# Designing a minibinder against aspartate 1-decarboxylase

The target is aspartate 1-decarboxylase from Actinomycetes.

Target sequence: MMTGKIHRATITGADLHYVGSVTVDADLLDAADILPGEAVDIVDVTNGARLTTYTIPAERGSGELQINGAAAHLVHKGDIVILIAYGELDDVHARTYTPHVVFVDENNAIIETSDEPGQVPDNATGLVSSGQPFADYRSGYNSSESETTK

Starting binder: SERAFARSIFRQRARRLRRGRDELQNQIVARYQRRRAVLRRWLREATSPEDREEIRQFLEANEQQYEQDLERLRAIFEAGRALLRAKYPGA

The two are predicted to dock like this:
């Protein structure tokens, strides 16, 4: 089940010389409920590539999104990407869970988030950001404006 | 039952953090070993004292980078664990 997403962010750099990872502004990770060191899928909207890697935190507010390791041959500075995190929920909790979706501007500054009060009951403690209906980030995704990579 | 669910999620995410740490550590070790093997081969093939000394300095730098990479990895994992504990305080 998708638990978090950073939607249409811009790659700000690449480092072939570091280990296979993605360095991400920690504010984006927090907003998407992605812990430093957790795995993410990266979908490159610009060229169609898809890969799985591990997150490394960058300075908060930096807007940094850097591809490290061999993936730097595939995903390039300036590319538009989607970072997706997954988790397992039982059927009961999955029916009420709303993923943490982060929408960013061209500088990777947060412009809208899925604000979740916890779709998992509060006595489950610690799923503190869940609960927003999917509609908030769908409106950005399902806009009548063109989805073209202008 | 809801406390059990929170503990299940905590354990699931804790396992994912350990898996990420282990994979990143494996890559750090592999990069270190690969660079060291290349530098050791160059040292065997070098014919001038000046070249050998430069290669020894690169070997020392590779050791230092390896230690720094492992220290950074430890800090990343501890940060992830701390955030996980904060998200699930009763787990």
């Amino acid at each position: 089940m998708m638990t978090g997403k950073i939607h249409r962010a811009t790659i700000t750099g690449a480092d072939l010389h570091y280990v296979g990872s993605v360095t991400v502004d920690a504010d984006l990770l927090d907003a998407a409920d992605i812990l430093p060191g957790e795995a993410v899928d990266i979908v490159d909207v610009t060229n169609g590539a898809r890969l799985t890697t591990y997150t490394i935190p960058a300075e908060r507010g930096s807007g940094e999104l850097q591809i490290n390791g061999a993936a730097a041959h595939l995903v390039h500075k300036g590319d538009i990407v989607i970072l997706i995190a997954y988790g397992e929920l039982d059927d009961v909790h999955a029916r009420t869970y709303t993923p943490h979706v982060v929408f960013v501007d061209e500088n990777n500054a947060i412009i809208e988030t899925s604000d979740e009060p916890g779709q998992v009951p509060d006595n489950a403690t610690g799923l503190v950001s869940s609960g927003q209906p999917f509609a908030d980030y769908r409106s950005g995704y399902n806009s009548s404006e063109s989805e073209t990579t202008k | 039952s809801e406390r059990a669910f929170a503990r299940s999620i905590f354990r699931q995410r804790a396992r994912r953090l350990r898996r990420g740490r282990d994979e990143l550590q494996n890559q750090i070790v592999a990069r270190y070993q690969r660079r060291r093997a290349v530098l050791r081969r160059w040292l065997r093939e070098a014919t001038s004292p000046e070249d050998r000394e430069e290669i020894r300095q690169f070997l020392e730098a590779n050791e230092q980078q390896y230690e720094q990479d492992l220290e950074r990895l430890r800090a990343i994992f501890e940060a992830g664990r701390a955030l996980l504990r904060a998200k699930y305080p009763g787990a």

All structures and binding effects described here are computational predictions, with no experimental measurements behind them.

## The Leu35–Glu38 stretch and the Ile56–Pro57 patch

Round 1 tests E2G + L17W + I76Y. In the starting binder, Glu2 hydrogen-bonds to target His93, Leu17 rests against target Leu35, Gly37 and Glu38, and Ile76 covers target Pro36, Ile56 and Pro57. The variant ranks much lower. The binder shifts, Gly2 loses His93 and Tyr76 loses Pro36, although Trp17 keeps leucine's partners. The larger rings may fit this surface poorly.

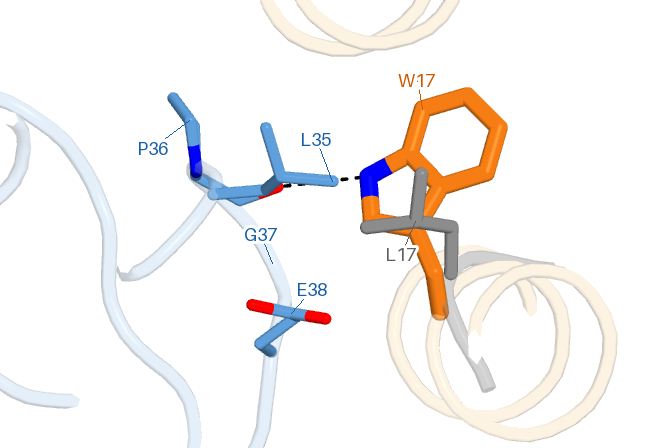
L17W beside target Leu35 to Glu38, with the old side chain gray, the new one orange and target residues blue. Dashes in these pictures mark polar contacts in a single prediction; the text counts only contacts that most of the models share.

Round 2 applies R3F + L17Y + K87V to the starting design. Binder Arg3 has no lasting target contact, while Lys87 forms a salt bridge with target Asp33 and, like Leu17, lies against target Leu35. Predicted affinity is far lower. No reliable binding arrangement emerges, so the cause is uncertain, but valine cannot replace lysine's charge.

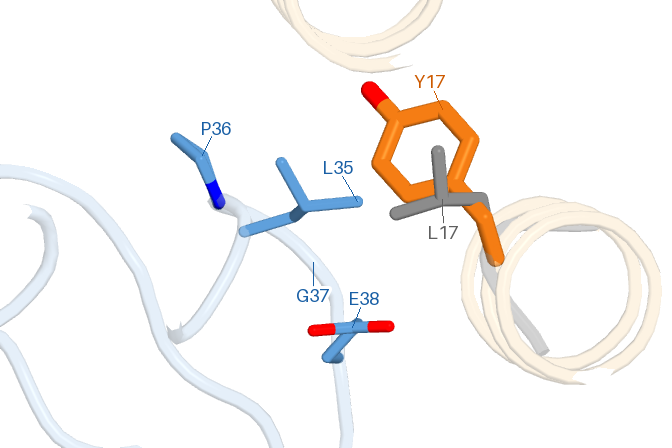
L17Y near target Leu35, Pro36, Gly37 and Glu38.

Round 3 combines F58W + R72V + I76T, all in the binder's second helix. Phe58 is free of the target, Arg72 only grazes target Tyr18, Ile56 and Pro57, and Ile76 sits on the Pro36, Ile56 and Pro57 patch. This design ranks higher and becomes the best design so far. Val72 now meets Ile56, Thr76 retains both prolines, and Trp58 brushes target Tyr137. As the binder moves, its Ile28, Phe77 and Ala79 reach target Val19, Gly37 and Pro36, respectively. Shorter side chains may let the helix settle closer, though no mutation is tested alone.

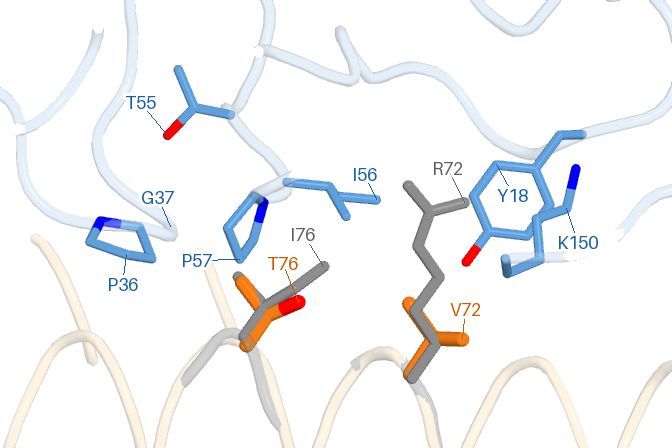
I76T and R72V with target Tyr18, Pro36, Ile56 and Pro57.

Round 4 adds G20R + E54V + G80A to that design. Binder Gly20 lies just within reach of target Tyr54, and Gly80 of target Leu35 and Pro36. Binder Glu54 contacts target Phe134 and pairs with Arg138. The set is predicted to be strongly deleterious, and the complex cannot be modelled with confidence. Crowding at either glycine site or loss of the salt bridge could be responsible.

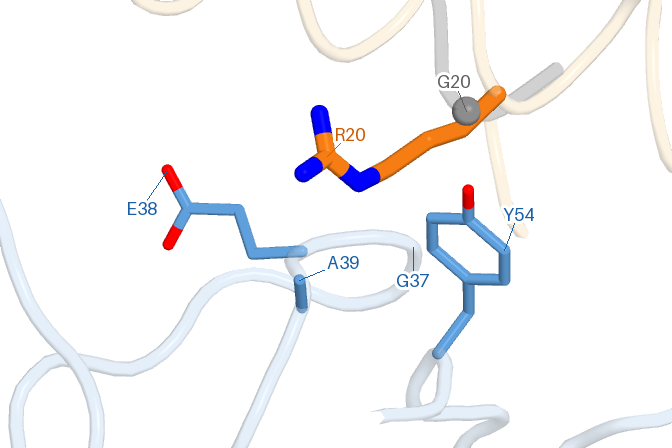
G20R near target Gly37, Glu38, Ala39 and Tyr54.

## Around the acidic pair Asp33 and Glu38

Round 5 introduces R13W + W42Q + I55W. Binder Arg13 forms salt bridges with target Asp33 and Glu38, hydrogen-bonds to the Asp33 backbone and leans on Leu35. Binder Trp42 and Ile55 both meet target Phe134. The result ranks far below the best design so far. Trp13 touches target Glu38 and Gly87 but has no charge to offer, and positions 42 and 55 disengage. Both losses plausibly contribute.

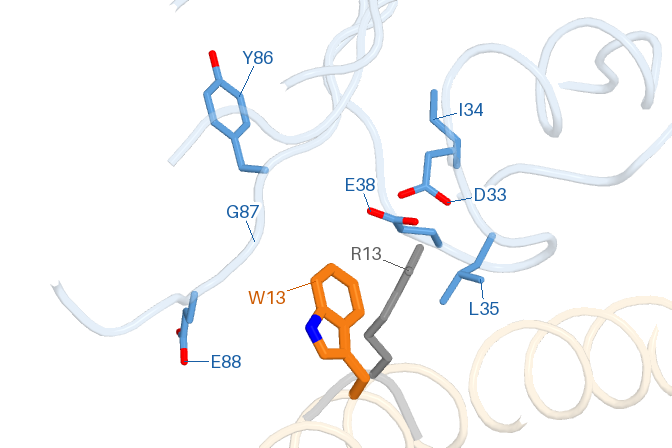
R13W among target Asp33, Leu35, Glu38 and Gly87.

In round 6, L17S + I28V + W58F shrinks the binder residues that rest on the target's Leu35–Glu38 stretch, lie against its Val19 and skim its Tyr137, respectively. Predicted affinity is much lower. Ser17 trades packing for a hydrogen bond to the target's Pro36 backbone, Val28 scarcely reaches Val19, and Phe58 loses contact. The polar bond seems a poor substitute for the lost nonpolar surface.

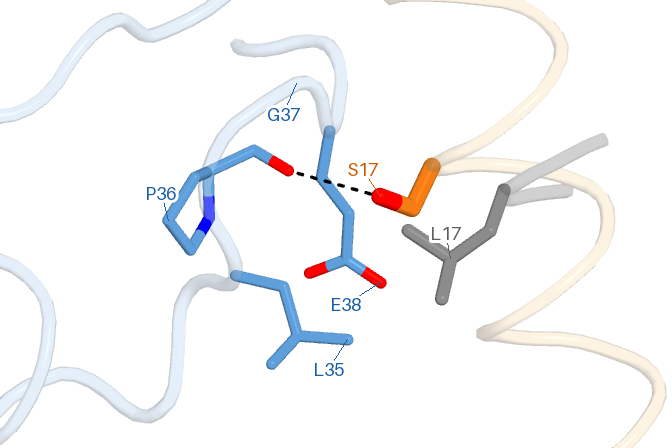
L17S beside target Leu35 to Glu38.

Round 7 pairs G80V + K87R. Both binder positions adjoin target Leu35, Gly80 loosely and Lys87 while also bridging to target Asp33. The pair ranks much lower. Arg87 preserves the salt bridge but leaves Leu35, while Val80 presses on Leu35 and Pro36. The binder shifts and its Thr76 loses Pro36, suggesting that valine props the helix away.

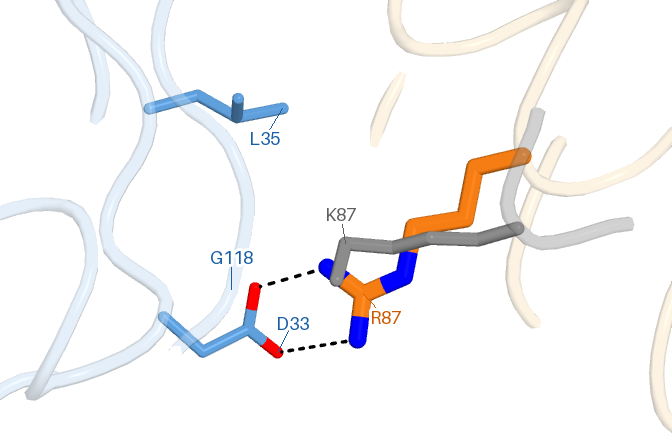
K87R with target Asp33 and Leu35.

Round 8 makes Q12L + G20D + L39I. Binder Gln12 hydrogen-bonds to the backbone of target Glu88, Gly20 lightly touches target Tyr54, and Leu39 has no target partner. Predicted affinity is lower. Leu12 cannot keep the hydrogen bond. Asp20 gains target Glu38, Ala39 and Tyr54, but the binder moves and its Phe5, Leu17 and Gln27 lose contacts. Placing an acid beside Glu38 may also be costly.

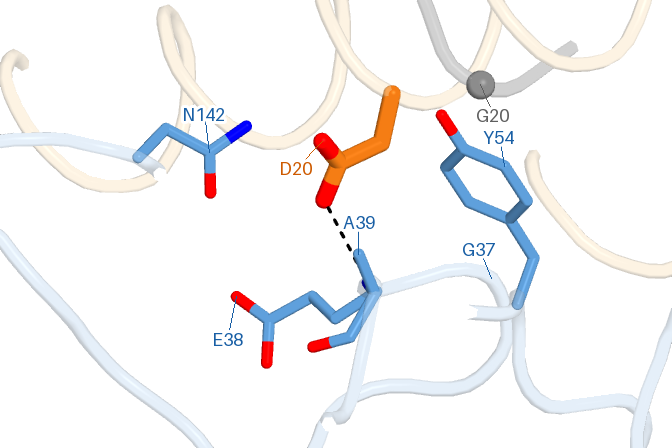
G20D next to target Glu38, Ala39 and Tyr54.

Round 9 tries Q12F + L17G + R41W, replacing the binder's link to target Glu88, its leucine on the Leu35–Glu38 stretch and an arginine with no steady partner. The combination is predicted to be highly deleterious. Phe12 lies against target Gly87 and Glu88 without the hydrogen bond, and neither Gly17 nor Trp41 engages. Stripping away the leucine side chain probably leaves a gap.

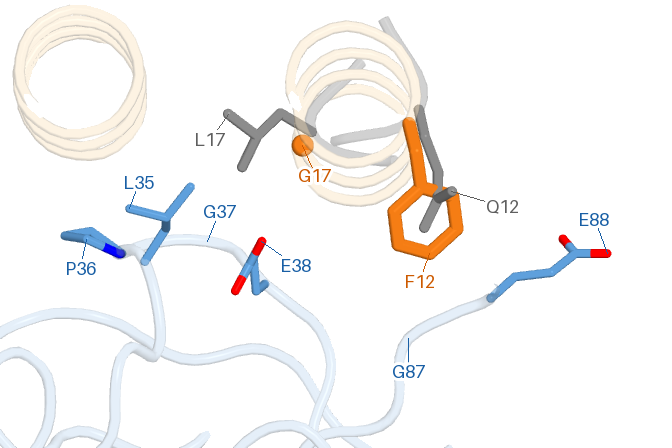
Q12F and L17G with target Leu35 to Glu38, Gly87 and Glu88.

## The His17–Gly20 loop and the contacts of the first helix

Round 10 brings in L39F + A61D + D69E. Of these binder residues, only Asp69 contacts the target, at Tyr18. Predicted affinity is higher, and all three mutations are carried forward. Glu69 keeps Tyr18 and hydrogen-bonds to the target's Val19 backbone, while binder Gln65 takes over from Arg31 in bonding to the target's His17 backbone. Glutamate's longer reach may help. Phe39 and Asp61 stay off the target, so any effect of theirs is likely indirect.

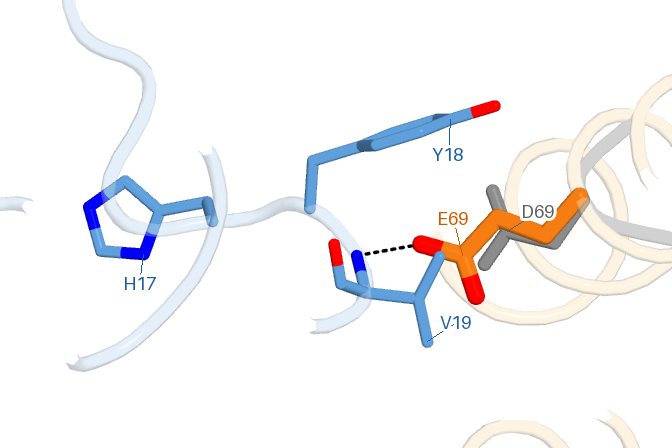
D69E beside target His17, Tyr18 and Val19.

Round 11 tests R13E + K87L on the updated binder, changing both basic residues that pair with target Asp33. The design ranks far lower. It has no dependable modelled position on the target, perhaps because Glu13 faces two acids and Leu87 cannot form a salt bridge.

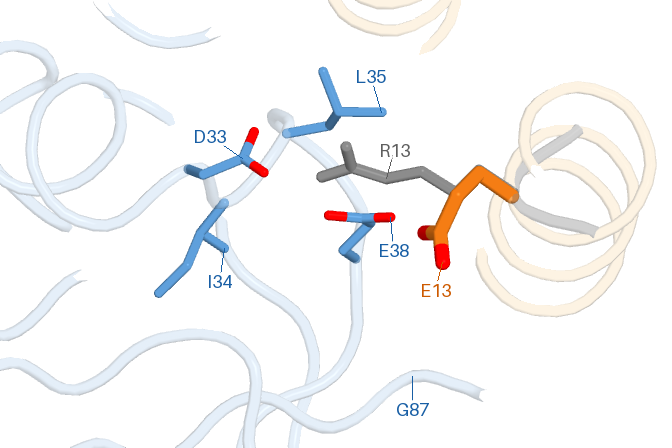
R13E near target Asp33, Leu35 and Glu38.

Round 12, E2Q + R13L, alters the binder's hydrogen bond to target His93 and its bridges to target Asp33 and Glu38. Predicted affinity is again much lower. Gln2 lets go of His93, and Leu13 retains only target Leu35. Nonpolar contact alone appears insufficient at position 13.

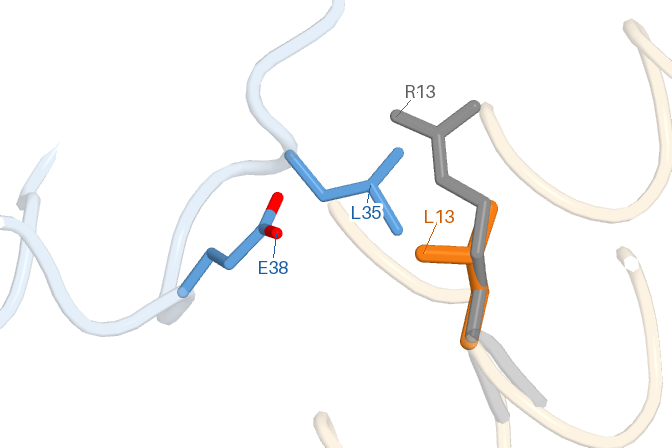
R13L with target Leu35 and Glu38.

Round 13 uses L24M + F77M. Binder Leu24 rests on target Tyr54, and Phe77 on target Gly37. The pair is predicted to be beneficial and joins the best design so far. Met24 spans target Val19, Tyr54 and Ile56, whereas Met77 only skims Gly37. Binder Glu23 gives up a hydrogen bond to Tyr54, and Leu17 regains a contact with target Leu35 lost in round 10. Methionine's flexible reach at position 24 is a plausible explanation, though the two effects are not separated.

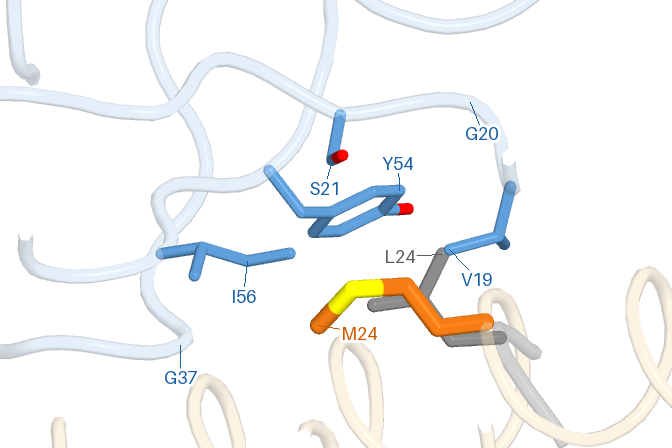
L24M against target Val19, Tyr54 and Ile56.

Round 14 examines F5N + M24H + G80V. Binder Phe5 lies on target Leu89, Asp90 and His93, Met24 covers the patch around target Tyr54, and Gly80 sits near target Leu35 and Pro36. This variant ranks much lower. Its placement is too uncertain to read contacts from, but it makes two hydrophobic side chains polar and may crowd position 80.

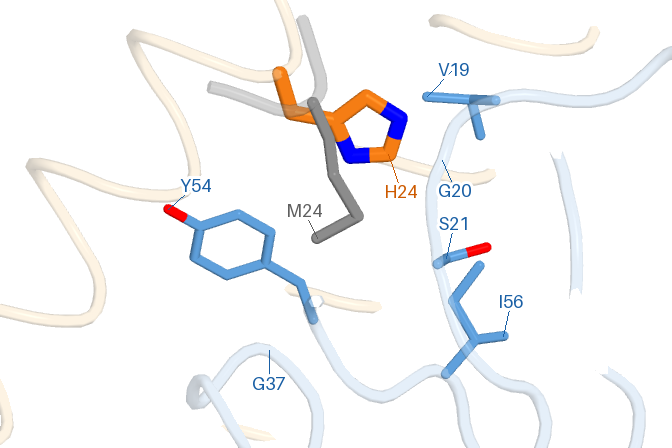
M24H near target Val19, Tyr54 and Ile56.

## Charged residues and the Leu35–Pro36 surface

Round 15 applies R16G + R31L. Binder Arg16 pairs with target Glu38, while Arg31 contacts target His17 and Tyr18 and once more bonds to the His17 backbone. The change is predicted to be roughly neutral and is not kept. Both replacements make only glancing contact, and binder Glu69 restores its intermittent bond to the target's Val19 backbone. These arginines seem dispensable, perhaps because other binder residues serve the same sites.

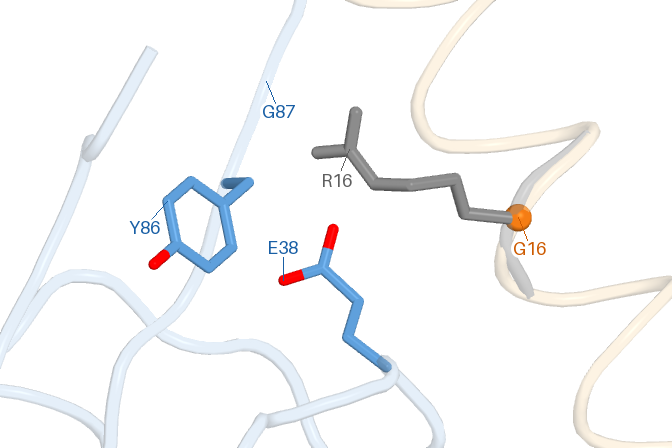
R16G with target Glu38, Tyr86 and Gly87.

Round 16 makes the charge-preserving substitutions R13K + E69D. Binder Arg13 bridges target Asp33 and Glu38, and Glu69 lies against target Tyr18. Predicted affinity is far lower. Asp69 still touches Tyr18, and Lys13 keeps Glu38, Leu35 and the Asp33 backbone but loses the Asp33 salt bridge. Arginine's broad guanidinium group may be needed to span both acids, although shortening residue 69 could also matter.

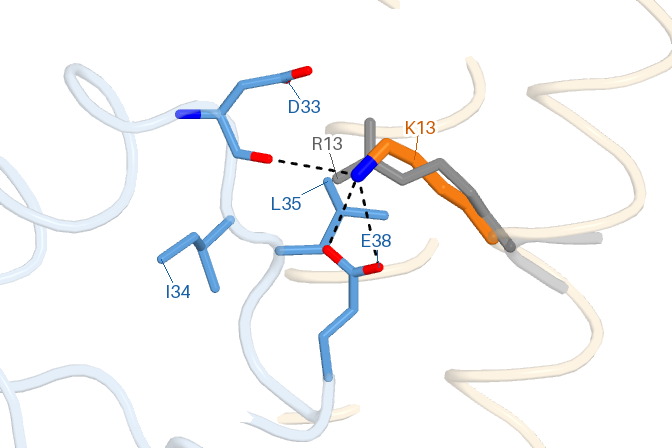
R13K among target Asp33, Leu35 and Glu38.

Round 17 introduces V72P + G80K, where binder Val72 meets target Ile56 and Gly80 grazes target Leu35 and Pro36. The mutations are predicted to be strongly deleterious. No trustworthy complex results. Proline may distort the helix, and lysine probably lacks room.

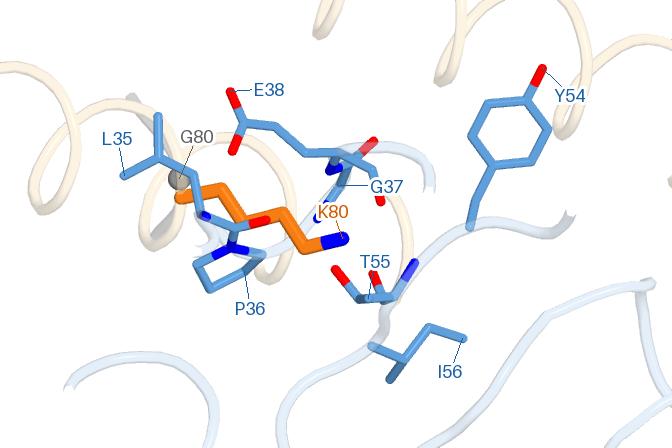
G80K near target Leu35, Pro36 and Gly37.

Round 18 combines R13D + R31M + Q65R. Binder Arg13 engages the target's acidic pair, and Arg31 and Gln65 both bond to its His17 backbone. The design ranks much lower. The binding arrangement is unresolved, but repulsion between Asp13 and the target's acids would fit the other results at this position.

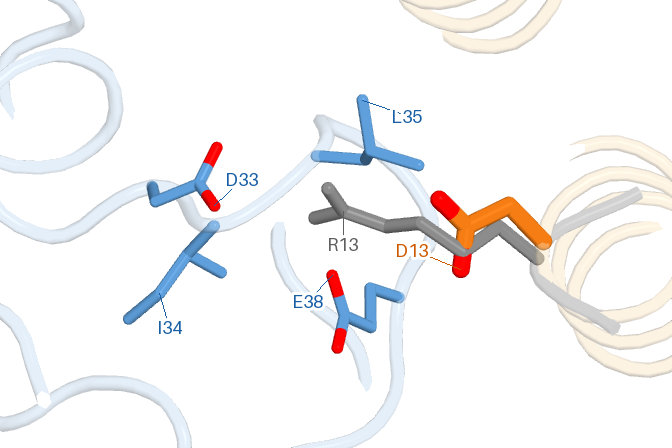
R13D near target Asp33, Leu35 and Glu38.

## The complete interface

The best design overall comes from round 13. It carries L24M + L39F + F58W + A61D + D69E + R72V + I76T + F77M, ranks far higher than the starting binder and has a confidently predicted interface.

Final binder: SERAFARSIFRQRARRLRRGRDEMQNQIVARYQRRRAVFRRWLREATSPEDREEIRQWLEDNEQQYEQELEVLRATMEAGRALLRAKYPGA

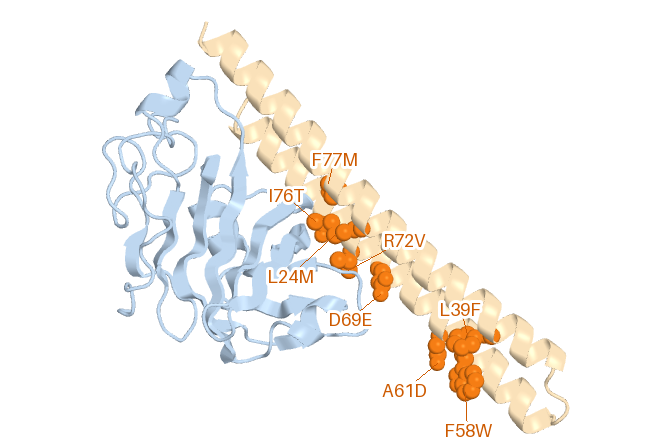
The final complex, with the target pale blue, the binder pale orange and side chains that differ from the start as orange spheres.

Because mutations always come in groups, the preference at each position is an inference. The predictions favor arginine at binder position 13, spanning target Asp33 and Glu38, with lysine at 87 serving both Asp33 and Leu35. They favor leucine at 17 and glycine at 80 against the target's Leu35–Glu38 stretch, and glycine at 20 beside its Tyr54.

On the target's nonpolar surface of Val19, Pro36, Tyr54, Ile56 and Pro57, the favored binder residues are a flexible Met24, Ile28 and the compact Val72 and Thr76. At the edges, binder Glu69 and Gln65 suit the target's His17–Val19 loop, while Glu2, Phe5 and Gln12 hold the region from target Glu88 to His93. Binder Arg16 and Arg31 appear more negotiable.

The predictions argue against replacing Arg13, even with lysine, against aromatic or very small residues at 17, and against adding side chains at 20 or 80. A new contact appears to be worth little if it displaces the binder from those it already has.